# Designing a minibinder against a Thiotrichales diphosphokinase

The target is 2-amino-4-hydroxy-6-hydroxymethyldihydropteridine diphosphokinase from Thiotrichales.

Target sequence: MPAVFVSIGSNIEPETNFCACLASLEQNFGALRCSTIYRSAAIGFEGEAFLNAVVSFYTELSCTELKAWLKQLEVQQGRVPDQQKFSARTLDLDLLLYADLIHPDQKLPHPDILNYPFVLQPLAELAPAYKHPSLNKSLARLAKEQLKTNTLSDLAAVKLSCAKQWQVSG

Starting binder: MSERLKELLAQKAKLNKKRAGFVAKMDKYLIAGEPPNKKVEKKMKAAWKKVAVVMRKIFAQEAIDRAASGQ

Computed backbone of the complex, before any changes:
């Protein structure tokens, strides 16, 4: 069973949507681990800042099947049927890693790992010694290298009581 | 909630507790950056198959209970 890592982001009712997402993932994939949840600054939009975290679990679904399942969960949880002109993100789910698979057409490893502290920092928290498949560097080393850019000043840990049961204790 | 559904939910909870023990052991290898232990992985996979069977029964029973309530 491959270990998989999924990023979760939300900026509309983020406590409710985040915990509903975690519950759905556990119901369908079993025991999972969730990183610290981080608040990142909103980018160019009104609305709340994003809450971001990474989860890991094990699955027998193919990467294609898992991506389709994640997309379906986004649709079921993520959109009000009568969408207003503001495109808020109730739920964003991205498959970051599917074991050590390298599949550029399916964005594996996902490019957001290297591009955003709100992805890399929580990912490294869950699996610090795990090697990025393309770079053959540990996630902890990549996260440490990212600190040299001073981008972490916009990233703040938050506590969601409803998520505690899935979080890595710290 | 019907008595059948209560029994199925209890079965799922018991199986999930056992599976979570194997997942926690697998996570130690993942965190350490080591290859997964194949014996633990086999047990985790077998435990998941049992949970998946009960989950299908739960889905079916929830539909029966909803139809019986007229809602």
């Amino acid at each position: 069973m491959p270990a998989v890592f999924v990023s979760i982001g939300s900026n509309i009712e983020p406590e409710t949507n985040f915990c509903a997402c975690l519950a759905s993932l556990e119901q369908n994939f079993g025991a999972l681990r969730c990183s610290t949840i981080y608040r990142s600054a909103a980018i160019g939009f009104e609305g709340e800042a994003f809450l971001n975290a990474v989860v890991s679990f094990y699955t027998e679904l193919s990467c294609t099947e898992l991506k389709a399942w994640l997309k379906q969960l986004e649709v079921q949880q993520g959109r009000v049927p009568d969408q207003q002109k503001f495109s808020a993100r109730t739920l964003d789910l991205d498959l970051l890693l599917y074991a050590d698979l390298i599949h550029p057409d399916q964005k594996l490893p996902h490019p957001d790992i290297l591009n955003y502290p709100f992805v890399l920092q929580p990912l490294a928290e869950l699996a610090p010694a795990y090697k990025h498949p393309s770079l053959n560097k540990s996630l902890a080393r990549l996260a440490k290298e990212q600190l040299k850019t001073n981008t972490l000043s916009d990233l703040a840990a938050v506590k969601l009581s409803c998520a505690k049961q899935w979080q890595v204790s710290g | 909630m019907s008595e059948r559904l209560k029994e199925l939910l209890a079965q799922k909870a018991k199986l999930n507790k056992k599976r979570a023990g194997f997942v926690a052991k697998m996570d130690k290898y993942l965190i350490a950056g080591e290859p997964p232990n194949k014996k633990v992985e086999k047990k985790m996979k077998a435990a998941w198959k049992k949970v998946a069977v009960v989950m299908r029964k739960i889905f079916a029973q929830e539909a029966i209970d909803r139809a019986a309530s007229g809602q």

All structures and effects of substitutions here come from computational prediction, not from measurement.

## Around the target's Met1 and Tyr58

Step 1. What does K45I+K49Y do? Binder Lys45 rests against target Met1 and forms a salt bridge with Glu60, while Lys49 has no stable partner.

Result: The predicted effect is strongly negative, and the binder cannot be placed reliably. Losing the charge pair may contribute, but either substitution could be responsible.

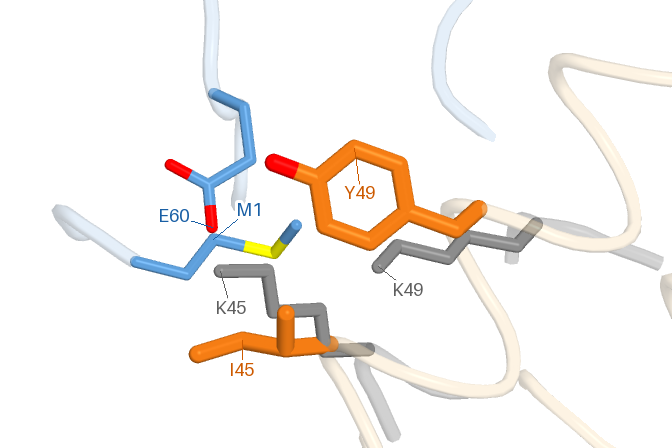
K45I+K49Y near target Met1 and Glu60, with old side chains gray, new ones orange and target residues blue. Here and below, any dashes link polar atoms that lie close in one sampled model; the text counts only contacts that most of the models share.

Step 2. How does M44F+K49F fare, given that binder Met44 lies against target Met1 and Tyr58?

Result: The rank is essentially unchanged. Phe44 keeps the same partners, suggesting room for a hydrophobic ring, and position 49 stays unengaged.

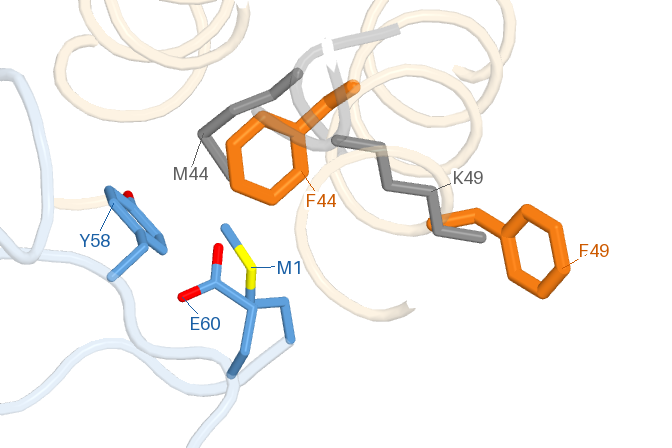
M44F+K49F with target Met1, Tyr58 and Glu60.

Step 3. What about A20H+L30I? Binder Ala20 grazes target Ala31, and Leu30 nestles against target Ala3, Phe5 and Tyr130.

Result: It ranks far lower, with no dependable pose. Isoleucine branches closer to the backbone and may fit this hydrophobic patch poorly, or histidine may crowd the interface.

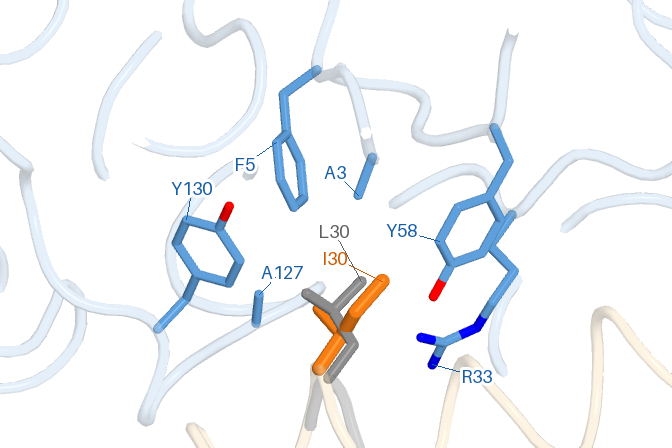
L30I with target residues including Ala3, Phe5 and Tyr130.

Step 4. What happens when K49Y alone replaces the unengaged lysine?

Result: The predicted effect is negative. The binder shifts, Tyr49 brushes target Glu60, and binder Lys45 leaves target Met1. The tyrosine therefore probably explains part of the drop in step 1.

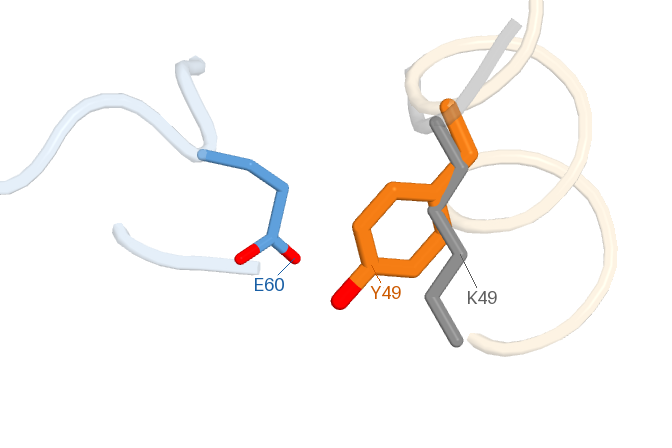
K49Y near target Glu60, with the old binder overlaid on the new pose.

Step 5. How does R19Y+W48Q compare? Binder Arg19 hydrogen-bonds to the backbone of target Phe29, and Trp48 covers target Met1 and Phe29.

Result: It ranks lower. Tyr19 meets target Met1, Gly30 and Ala31, while Gln48 retains only Met1. Giving up tryptophan's broad surface may be the cost.

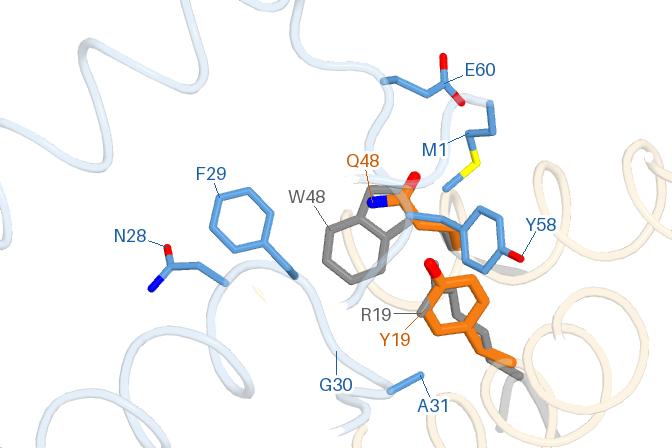
R19Y+W48Q with target residues including Met1, Phe29, Gly30 and Ala31.

Step 6. What does M44L change where methionine touches target Met1 and Tyr58?

Result: The predicted effect is neutral. Leucine keeps both partners, as phenylalanine did, so this site seems to accept several sizeable hydrophobic side chains.

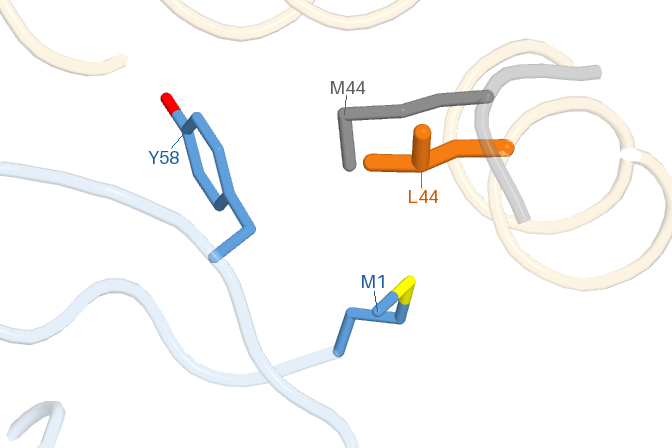
M44L with target Met1 and Tyr58.

## The target's Arg33 and the interface edges

Step 7. What follows from D27P+W48Y? Binder Asp27 forms a salt bridge with target Arg33 and a hydrogen bond with Tyr58, while Trp48 contacts target Met1 and Phe29.

Result: The rank holds about level. In a shifted pose, Pro27 has no lasting contact and Tyr48 meets target Met1 and Tyr58. New hydrogen bonds to target Gln27 and Asn28 may offset the losses.

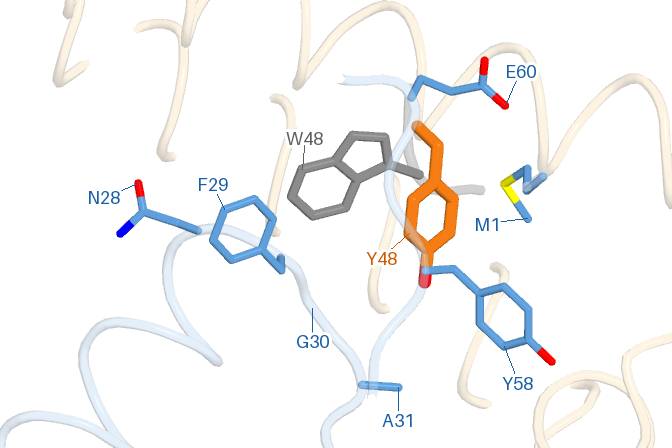
W48Y with target residues including Met1, Phe29 and Tyr58.

Step 8. Does E41Q+E62K matter? Binder Glu41 hydrogen-bonds to the backbone of target Met1, and Glu62 has no regular partner.

Result: There is little predicted change. The pose moves, Gln41 lacks the hydrogen bond, and Lys62 skims target Trp69, Gln72 and Gln76. New contact between binder Trp48 and target Tyr58 may compensate.

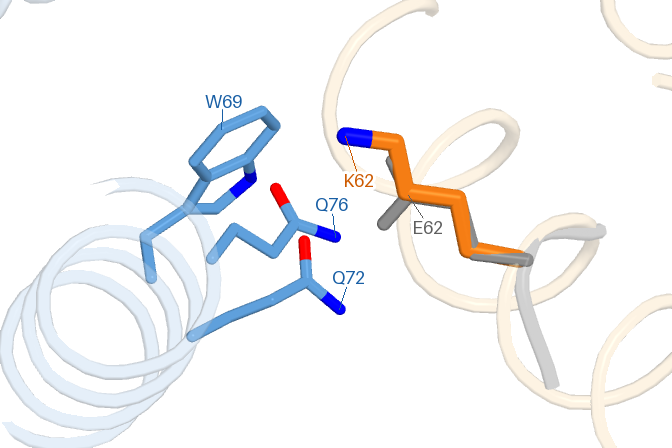
E62K near target Trp69, Gln72 and Gln76, with the old binder overlaid on the new pose.

Step 9. What does V23I+M44V do? Both original residues touch target Tyr58, with Val23 also meeting target Ala31 and Met44 meeting target Met1.

Result: A large negative effect is predicted, and the pose becomes uncertain. Valine may be too short for position 44 and is a poorer helix former, though Ile23 could also contribute.

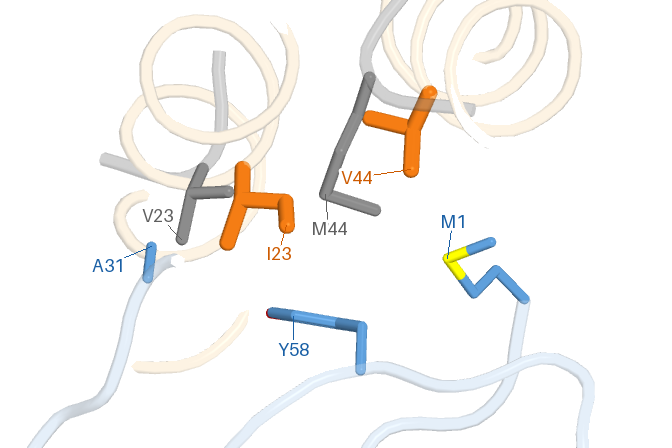
V23I+M44V with target Met1, Ala31 and Tyr58.

Step 10. How about A32V, where the binder's alanine just reaches target Ala129?

Result: It ranks about the same. Valine's contact is equally faint, suggesting that this edge position makes little use of the extra bulk.

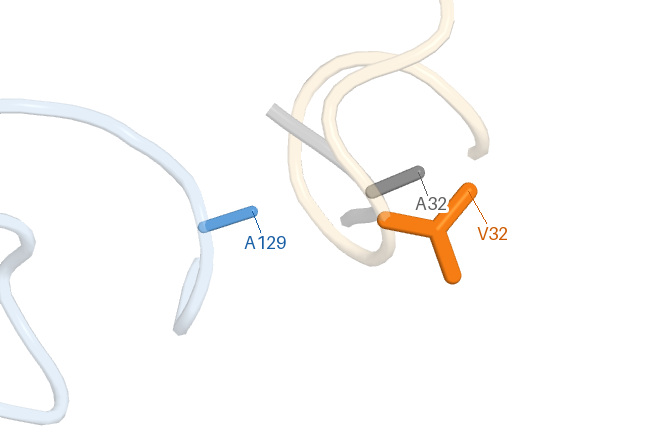
A32V beside target Ala129.

Step 11. What comes of K14Q+V23Q? Binder Lys14 has no consistent contact, while Val23 sits against target Ala31 and Tyr58.

Result: The rank hardly moves. Gln14 stays unengaged, and Gln23 lies along target Gly30 and Ala31. Its hydrogen bond to the Ala31 backbone may make up for leaving Tyr58.

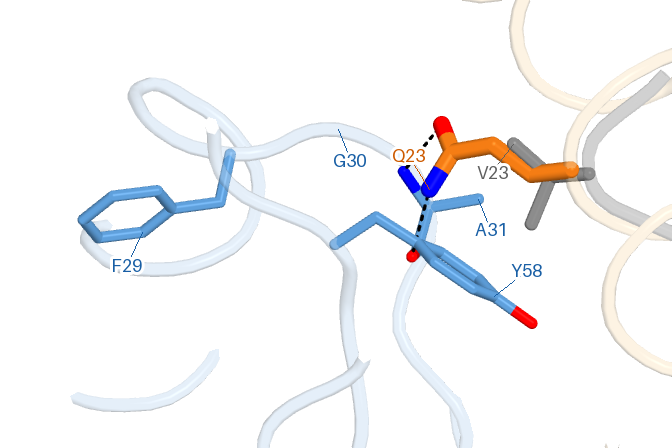
V23Q with target Phe29, Gly30, Ala31 and Tyr58.

Step 12. Where does D27I+M55Y land? Binder Asp27 engages target Arg33 and Tyr58, and Met55 lightly touches target Gln27 and Asn28.

Result: It ranks much lower, without a reliable placement. Isoleucine cannot make aspartate's polar interactions, but step 7 tolerated their loss, so its shape or the bulky Tyr55 may matter too.

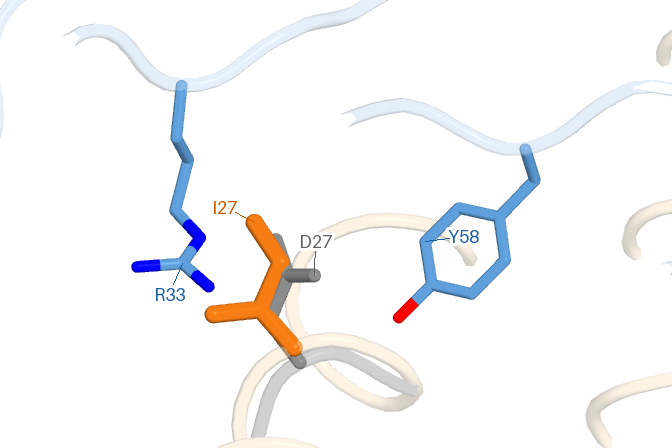
D27I near target Arg33 and Tyr58, with the variant overlaid on the earlier pose.

## From the target's Glu60 across the central patch

Step 13. What is the effect of K45R+F59K? Binder Lys45 contacts target Met1 and Glu60, while Phe59 has no stable partner.

Result: The predicted effect is positive, and this variant replaces the starting binder as the parent sequence. Arg45 keeps the Met1 contact and salt bridge, and also presses against Glu60. That fit may help, as may replacing an unused hydrophobic ring with lysine.

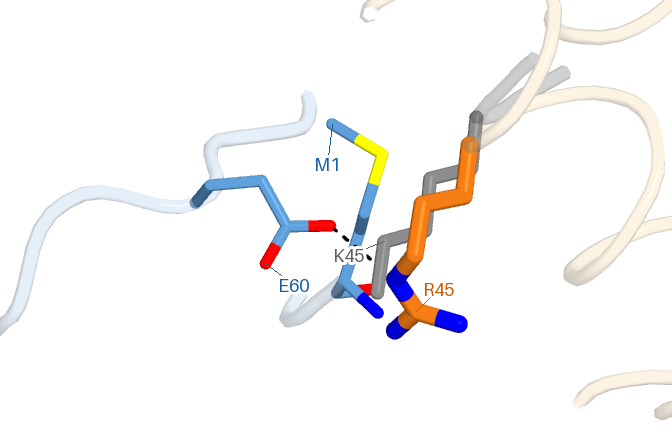
K45R with target Met1 and Glu60.

Step 14. How does D27V+L30P fare? Binder Asp27 bonds with target Arg33 and Tyr58, and Leu30 covers target Ala3, Phe5 and Tyr130.

Result: It ranks far lower than the parent sequence, and no trustworthy pose emerges. Proline may distort the helix while removing leucine's packing, and valine gives up the polar bonds.

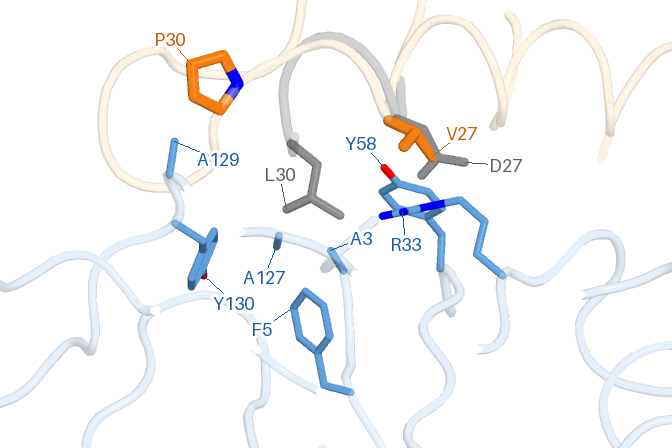
D27V+L30P overlaid on the earlier pose, near target Ala3, Phe5, Arg33, Tyr58 and Tyr130.

Step 15. What about M26L+A52K? Binder Met26 leans on target Tyr58 and hydrogen-bonds to it through its own backbone, while Ala52 has no persistent contact.

Result: It ranks higher and becomes the parent sequence. Leu26 stays against Tyr58, and Lys52 takes over the salt bridge to target Glu60 from Arg45. Binder Ile31 gains contact with target Pro128 and a backbone hydrogen bond to Ala129. The binder may be better seated, though neither substitution can be credited alone.

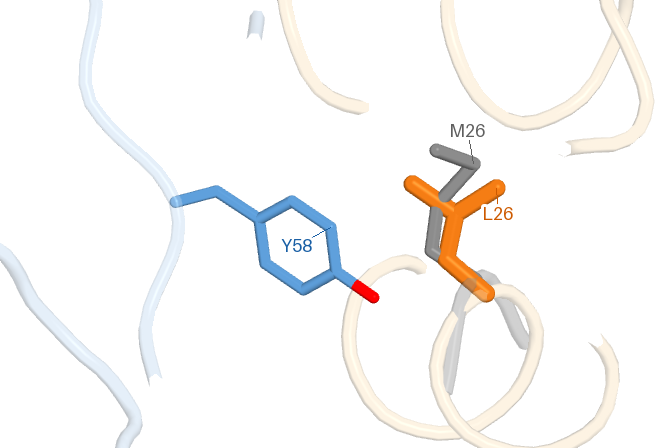
M26L beside target Tyr58.

Step 16. What does R19Y do alone, replacing the arginine that hydrogen-bonds to the backbone of target Phe29?

Result: The predicted effect is positive, so Tyr19 joins the parent sequence. It covers target Met1, Gly30 and Ala31, where the small loop residues probably leave room for a flat ring. Binder Asn16 also gains contact with target Gly30, and Met55 with target Asn28. This points to W48Q as the liability in step 5, although the parent sequence differed.

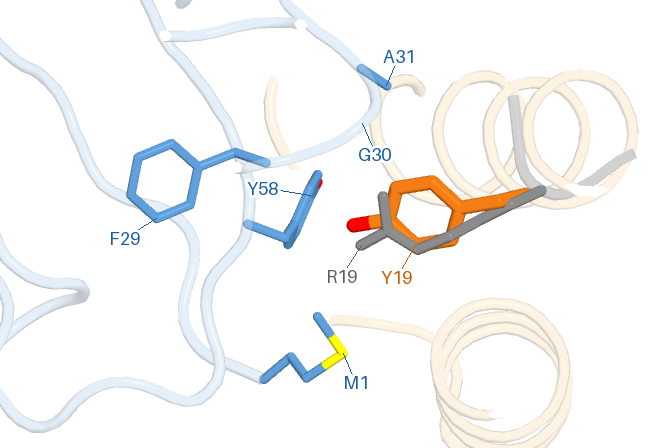
R19Y with target Met1, Phe29, Gly30, Ala31 and Tyr58.

Step 17. What does R45T do, with binder Arg45 now resting against target Met1?

Result: The rank is about level, and the parent sequence keeps arginine. Threonine also touches Met1, and a charge here is probably dispensable while binder Lys52 pairs with target Glu60.

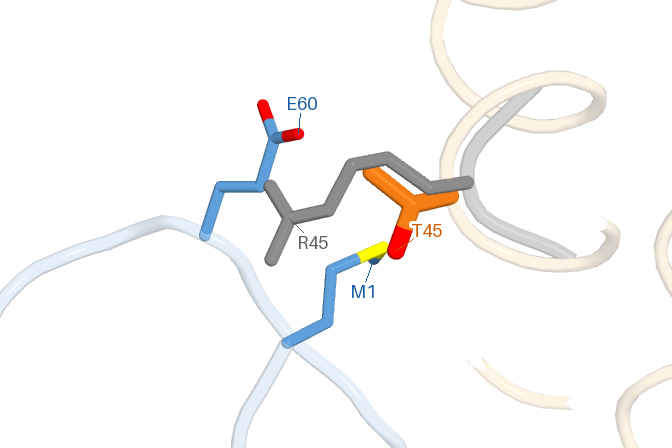
R45T with target Met1 and Glu60.

## The whole interface

The best design comes from step 16, carries R19Y+M26L+K45R+A52K+F59K, and ranks far higher than the start, with a confidently predicted interface.

Final sequence: MSERLKELLAQKAKLNKKYAGFVAKLDKYLIAGEPPNKKVEKKMRAAWKKVKVVMRKIKAQEAIDRAASGQ

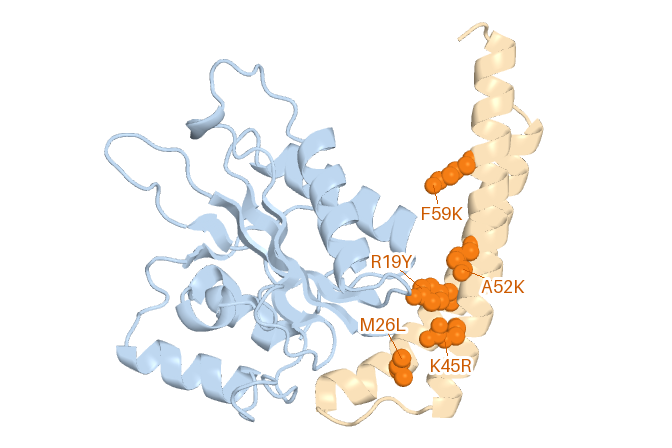
The final complex, with the target pale blue, the binder pale orange and the changed side chains as orange spheres.

The predictions favor hydrophobic cover over target Met1 and Tyr58. On the binder, that means tyrosine at 19, an aromatic ring at 48, valine at 23 (glutamine is tolerated), leucine or methionine at 26, and methionine, leucine or phenylalanine at 44. Binder Leu30 extends this surface to target Ala3, Phe5 and Tyr130, with Ile31 beside target Arg33 and Pro128.

Around that core, the favored designs pair binder Asp27 with target Arg33 and offer target Glu60 a positive charge from position 45 or 52.

The predictions argue against tyrosine at binder position 49 and probably glutamine at 48. Isoleucine or valine at 27, isoleucine or proline at 30, valine at 44 and isoleucine at 45 also deserve caution, although each appears only alongside another substitution that may share the blame.